Side-chain substitutions in a minibinder against a JAB domain-containing protein

The target was a JAB domain-containing protein from Bacillaceae: MSAKRILSAFGLASHIRRYKKDEGYIVRSPEDAAKFFNDLEGLQQEYFDAIFLNTKNVVISRKNIFKGSLNASIVHPRETFKDAIRLSAASIVVAHNHPSGNANPSREDIEVTKRLSEVGKTVGIELLDHVIIGSGGSFVSMKEKGFV

The starting design was a minibinder of 75 residues: QETAEEARRRRIYNRMLQAFLRALDRLEYLQEMASGPYISAGEKRRYARQIRYYKRLLRALMRIIRAFERKYFRR

Folding the sequences together gives this model.
Amino acid sequence: MSAKRILSAFGLASHIRRYKKDEGYIVRSPEDAAKFFNDLEGLQQEYFDAIFLNTKNVVISRKNIFKGSLNASIVHPRETFKDAIRLSAASIVVAHNHPSGNANPSREDIEVTKRLSEVGKTVGIELLDHVIIGSGGSFVSMKEKGFV
Amino acid sequence: QETAEEARRRRIYNRMLQAFLRALDRLEYLQEMASGPYISAGEKRRYARQIRYYKRLLRALMRIIRAFERKYFRR
């Protein structure tokens, strides 16, 4: 009974993820965003990814914007919003991982979040959140921390 | 295959997008300069005026780009 139920749940979960991507994934909470970016967990270097949302918060595209330390670049706004415009996005969510597994934001994470939030307000493509992916399913929402 | 008219529209769109990106780069530079630890009050006011200008320009470019998209890329 347990083994059959576990195998069925695993197969169903995998199937559900595929159908959600095909039918569109809706981001309504930081938890929804963190689940979408859970593949960033456990990677050996930092990845900075964005998802682009329509007016109904359905993910229309996902892109890796860059790899490497966030403290090294101020170009994230231009590359992120270039893609947002080309995709006709209404809003964006960004995420990155900490290879250490500790999702607590760095000073640079906070600065990037504030800069992206300000650009989004200026150009009318709102940054809904910046999610930092840690280990063991942990994450931090910069929106909940008050930086968005 | 892309028609000549479609190619012309895409080139115009790309030029508008490049103008937007240049203005965004300039705004980000000005915001960094305005937050410098040793700038004078006079320099800060000058940066603030330039920042306001580029914010207005970016909003105008966004409106133009979105209007172009609605007209030619909605299908």

The site lay mainly on two helical stretches of the target, P77 to L87 and R115 to V123, where nonpolar residues such as I85, V119 and V123 were bordered by charged ones. The binder laid L17, F20, L21, L24, D25 and E28 of its first helix against this surface, and K55, M62, R66 and E69 of its second. All structures and binding effects described here were computed, and none was measured. Every substitution was made in the binder, on the running best, which at first was the starting design.

1. The first candidate was Q18D/E69K/R74A. E69, on the second helix, had hydrogen-bonded to target S88, while Q18 on the first helix and R74 in a loop had no lasting contacts. In this variant, predicted recognition of the target was improved, and it became the running best. K69 kept the bond to S88 and added bonds to the backbone of target I85 and R86, while binder R66 exchanged the backbone of target A89 for that of G124. Lysine may have suited the exposed carbonyls at the end of the target helix, although its effect was not isolated.

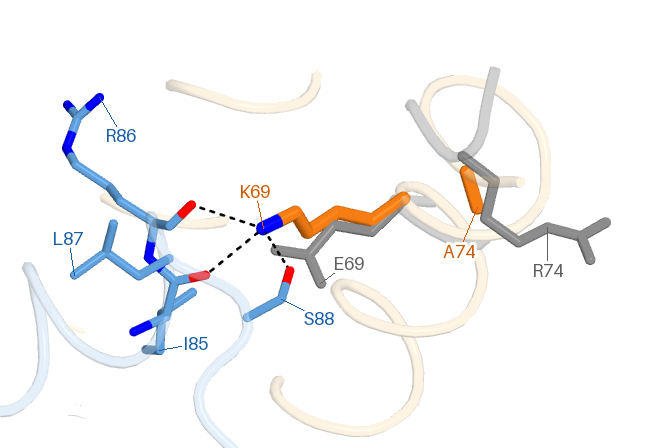
E69K and R74A are shown with target I85, R86, L87 and S88, with old side chains in gray, new ones in orange and target residues in blue. Throughout, dashed lines are the polar contacts of just the one model drawn; the discussion ignores those that don't recur across predictions.

2. L21G removed a first-helix side chain that had rested against target R78 and K82. With L21G in place, modelled binding was stronger than for the running best, and the substitution was carried forward. G21 only grazed those residues, but binder D18 gained a salt bridge to target K82, and binder F20 gained contact with F81 and K82. Glycine usually costs helix stability, but here the loss of bulk probably let its neighbours settle closer to the target.

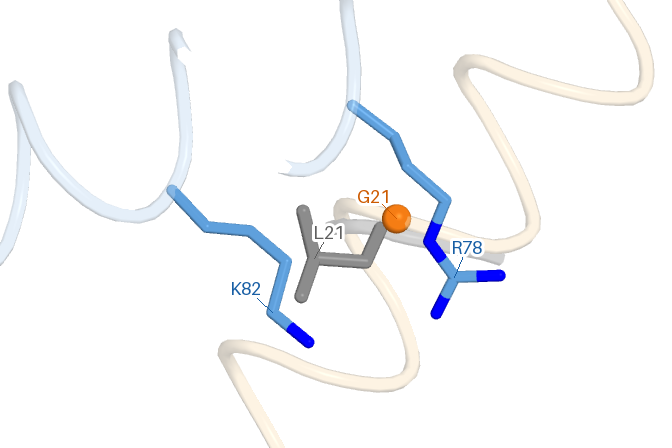
L21G is shown beside target R78 and K82.

3. Y13W/F20H/K55F altered both helices. Y13 had brushed target I85 and R86, F20 had nestled among F81, K82, I85 and V123, and K55 had paired with E118 and touched T122. The running best was predicted to remain by far the better binder, and the candidate could not be placed reliably on the target. A smaller, more polar ring at position 20 was a plausible cause, though the lost salt bridge or the bulky tryptophan may have contributed.

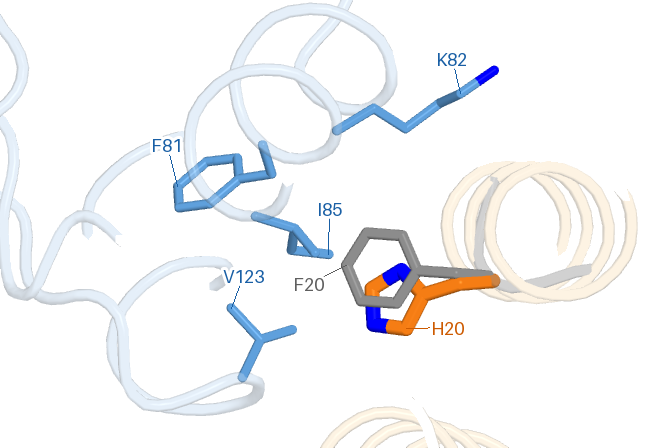
F20H is laid onto the earlier design's pose among target F81, K82, I85 and V123.

4. A7R/Q31N/F73A changed peripheral positions: Q31 had lightly touched target E118, and A7 and F73 had no regular partners. Computed recognition was about equal to that of the running best, which was retained. None of the new residues held a contact, suggesting that these positions contributed little.

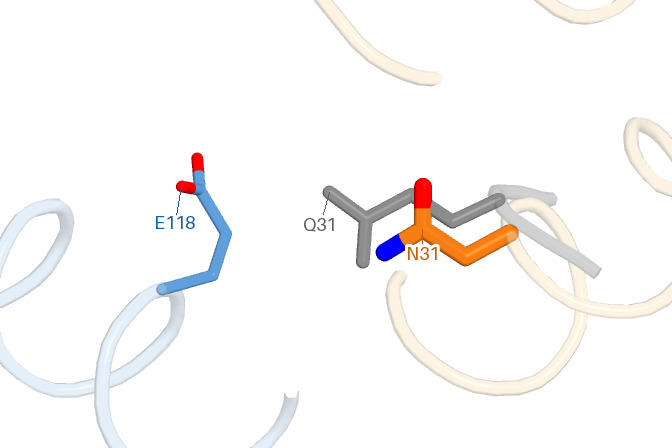
Q31N is shown near target E118.

5. L17K replaced a first-helix leucine that had lain against target I85 and R86. With L17K in place, predicted binding was far weaker than for the running best. No dependable bound arrangement emerged. Lysine probably gave poorer nonpolar cover to I85 while bringing a positive charge close to target K82 and R86.

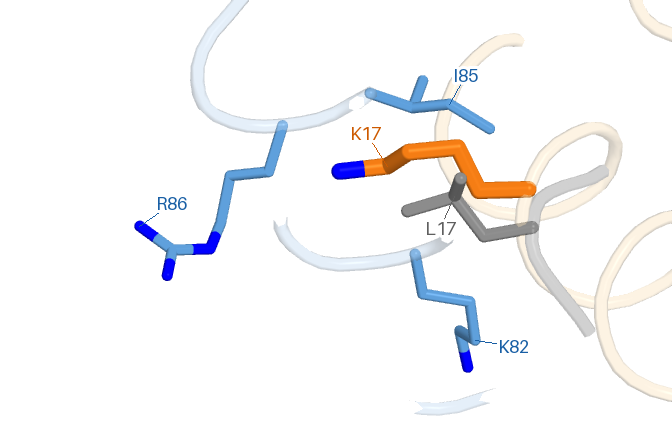
L17K is shown with target K82, I85 and R86.

6. L24M exchanged one nonpolar side chain for another where the first helix met target P77, R78 and V119. The running best was expected to stay the better binder. M24 touched the same residues, so the contacts did not explain the loss. A longer, more flexible side chain may have been costlier to fix in this space.

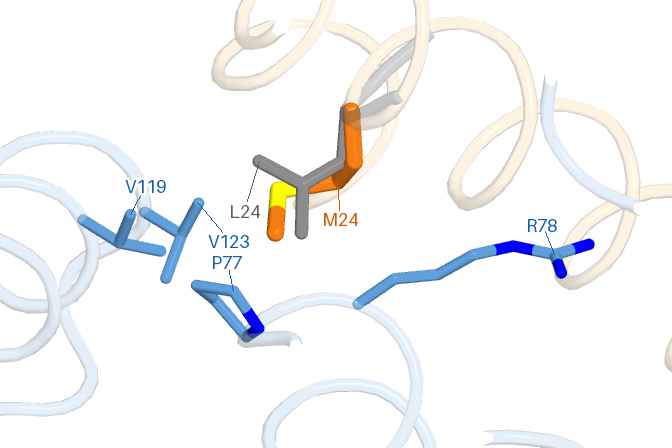
L24M is shown with target P77, R78, V119 and V123, with the old binder laid onto the new pose.

7. F20R/E28L/Q31N fell entirely on the first helix. F20 had contacted target F81, K82, I85 and V123, E28 had touched P77 and paired with R115, and Q31 had skimmed E118. Modelled recognition was far poorer than in the running best, and the bound position was uncertain. Since Q31N had been tolerated in candidate 4, suspicion fell on the other two, chiefly F20R, which would place a charge on a largely nonpolar patch.

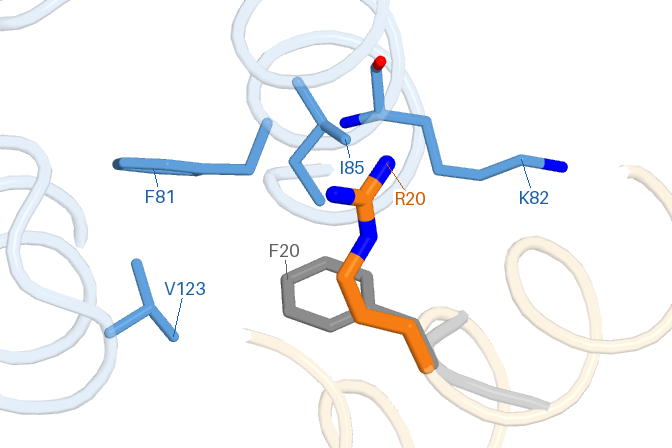
F20R is laid onto the earlier design's pose beside target F81, K82, I85 and V123.

8. Y13V/L17I/R59A replaced Y13 and L17, which had met target I85 and R86 lightly and closely, respectively, and second-helix R59, which had hydrogen-bonded to the backbone of target T122. With these in place, computed binding was weaker, and the running best stood. I17 touched target K82, I85 and R86, but V13 and A59 held no contacts, and binder F20 lost its contact with K82. The missing hydrogen bond or the altered packing could have been responsible.

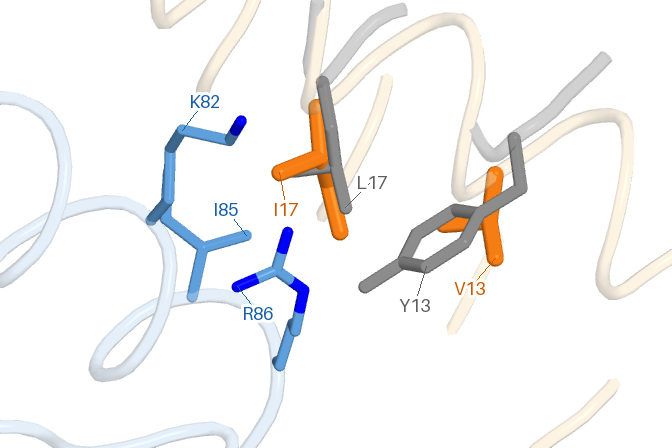
L17I and Y13V are shown with target K82, I85 and R86.

9. S35D introduced an acid at a first-helix position that had no persistent contact with the target. The candidate was predicted to roughly match the running best and was not adopted. D35 also found no partner, probably lying too far away for its charge to matter.

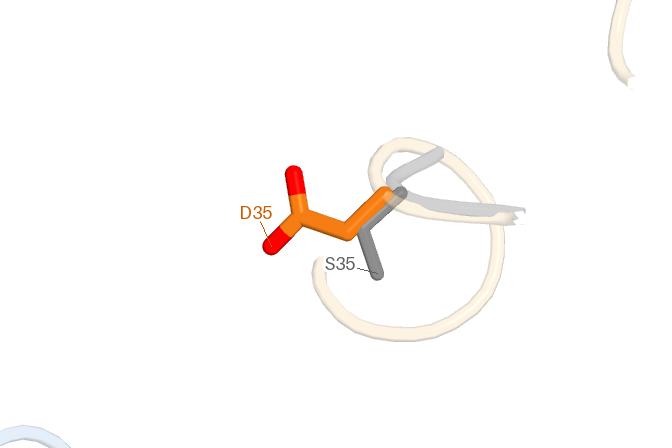
S35D is shown with no target residue close enough to be drawn.

10. E28V removed the glutamate that had touched target P77 and formed a salt bridge with R115. Predicted recognition was about equal to that of the running best, which stayed unchanged. V28 leaned against R115 and binder E32 took over the salt bridge, while binder L24 lost contact with target R78. These gains and losses appeared to cancel.

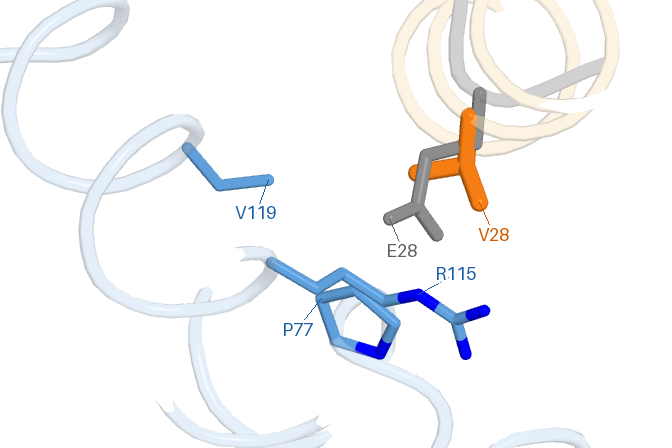
E28V is shown with target P77, R115 and V119.

11. L17M/E28K/R59H/K69F spanned the interface. L17 had covered target I85 and R86, E28 had engaged P77 and R115, R59 had bonded to the T122 backbone, and K69 had bonded to I85, R86 and S88. With this set in place, modelled binding was far weaker than for the running best, and no trustworthy complex was obtained. F69 could not donate side-chain hydrogen bonds, and K28 may have repelled target R115, but no single substitution could be blamed.

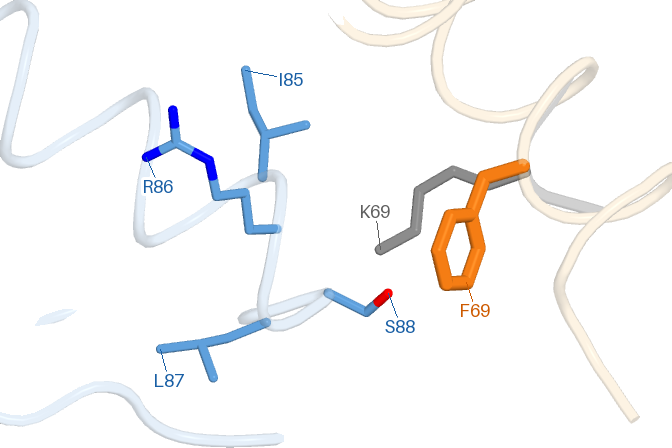
K69F is laid onto the earlier design's pose near target I85, R86, L87 and S88.

12. L24V/L27F/E28V/M62V redistributed bulk across both helices. L24 had contacted target P77, R78 and V119, and L27 had scarcely reached T122. E28 had engaged target P77 and R115, and M62 had lain against I85, V123 and I125. The candidate was predicted to outperform the running best and replaced it. V24 kept the leucine's partners, while F27 spread over target E118, V119 and T122. V28 touched target R115, which again paired with binder E32. V62 retained only target V123, and binder K69 lost its bond to the I85 backbone. The wider reach of F27, perhaps accommodated by smaller neighbours, was a reasonable explanation, but only E28V had been tried alone, with little effect.

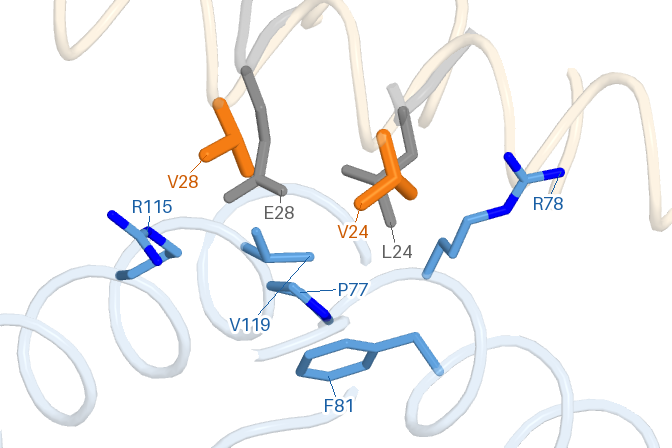
L24V and E28V are shown with target P77, R78, F81, R115 and V119.

13. A23S added a hydroxyl to a first-helix residue without a regular target partner. Computed recognition was about equal to that of the running best, and alanine was kept. S23 likewise made no lasting contact, which probably explained the indifference.

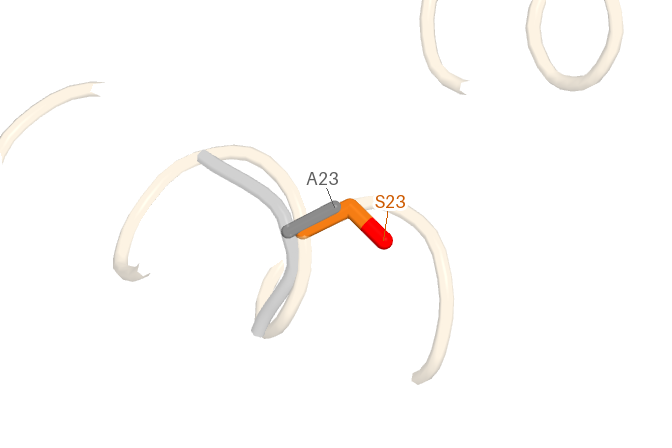
A23S is shown with no target residue near enough to appear.

14. E32R reversed the charge of the first-helix residue that had paired with target R115. With E32R in place, predicted binding was about the same as for the running best, which was retained. R32 lay close to the like charge of R115, so the contacts alone would have suggested a loss. The pair may have been exposed enough for water to screen both attraction and repulsion.

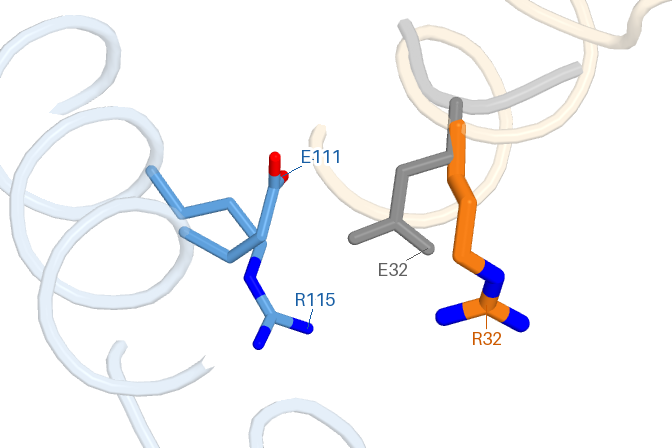
E32R is shown with target E111 and R115.

15. V24Y/D25N/V62I replaced V24, which had fitted against target P77, R78 and V119, D25, which had formed a salt bridge with R78, and V62, which had touched V123. The running best was expected to remain much the better binder, and the candidate's placement was unresolved. Tyrosine may have been too large for position 24, and asparagine lacked the charge to pair with target R78, but neither effect was separated from that of V62I.

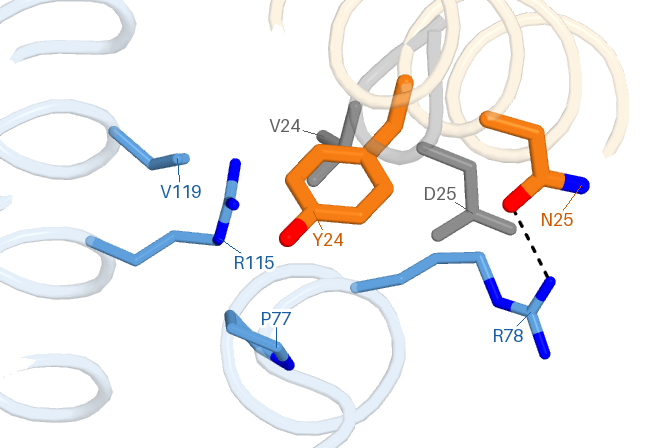
V24Y and D25N are laid onto the earlier design's pose with target P77, R78, R115 and V119.

16. S35D was tried again, now on candidate 12, where S35 still had no sustained contact. Modelled recognition was about equal to that of the running best, and serine stayed. D35 again engaged nothing, consistent with a position outside the interface.

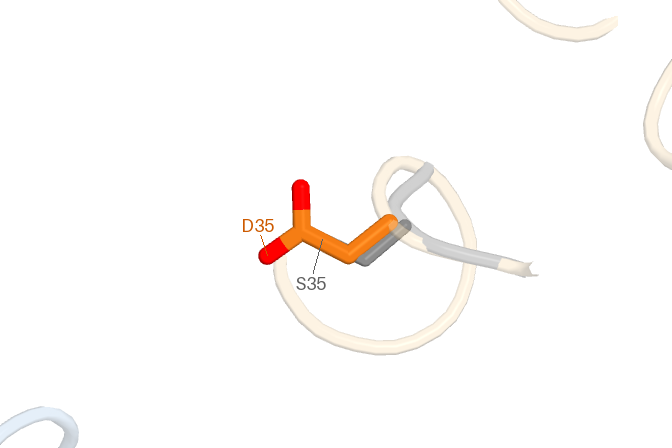
S35D is shown with no target residue within drawing range.

The best design overall was candidate 12, which carried Q18D/L21G/L24V/L27F/E28V/M62V/E69K/R74A relative to the start: QETAEEARRRRIYNRMLDAFGRAVDRFVYLQEMASGPYISAGEKRRYARQIRYYKRLLRALVRIIRAFKRKYFAR

It was predicted to bind far better than the starting design, and its interface was modelled with confidence.

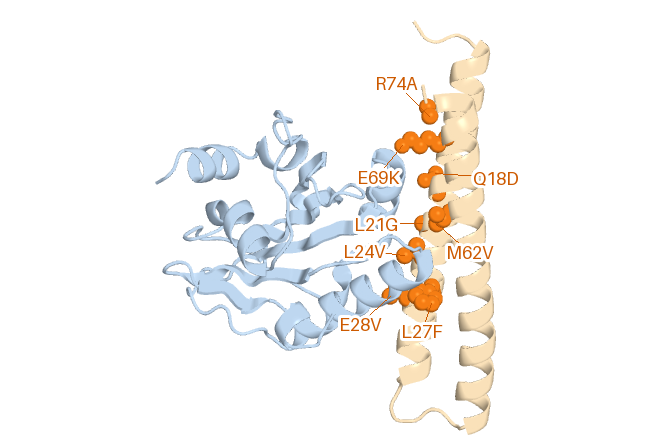
The whole final complex is shown with the target in pale blue, the binder in pale orange and the side chains that differ from the start as orange spheres.

The predictions favored a nonpolar centre on the binder's first helix: leucine at 17 over target I85, phenylalanine at 20 against F81, I85 and V123, and a compact aliphatic residue at 24 against P77 and V119. Glycine at 21 was the only substitution to improve predicted binding by itself. Phenylalanine at 27, over target E118, V119 and T122, was favored as part of a group. On the second helix, K55, L58 and V62 completed the cover of target T122 and V123.

Around this centre, the favored design set acids at 18 and 25 opposite target K82 and R78. It also placed basic hydrogen-bond donors at 59, for the target T122 backbone, and at 69, for the R86 backbone and S88. The salt bridge to target R115 appeared dispensable, and binder positions 7, 23, 31, 35 and 73 tolerated what was tried. The predictions went against methionine at 24 and strongly against lysine at 17. They also strongly disfavored combinations that put a polar or charged residue at 20, tyrosine at 24 with a neutral residue at 25, or phenylalanine at 55 or 69, although the share of each substitution remained uncertain.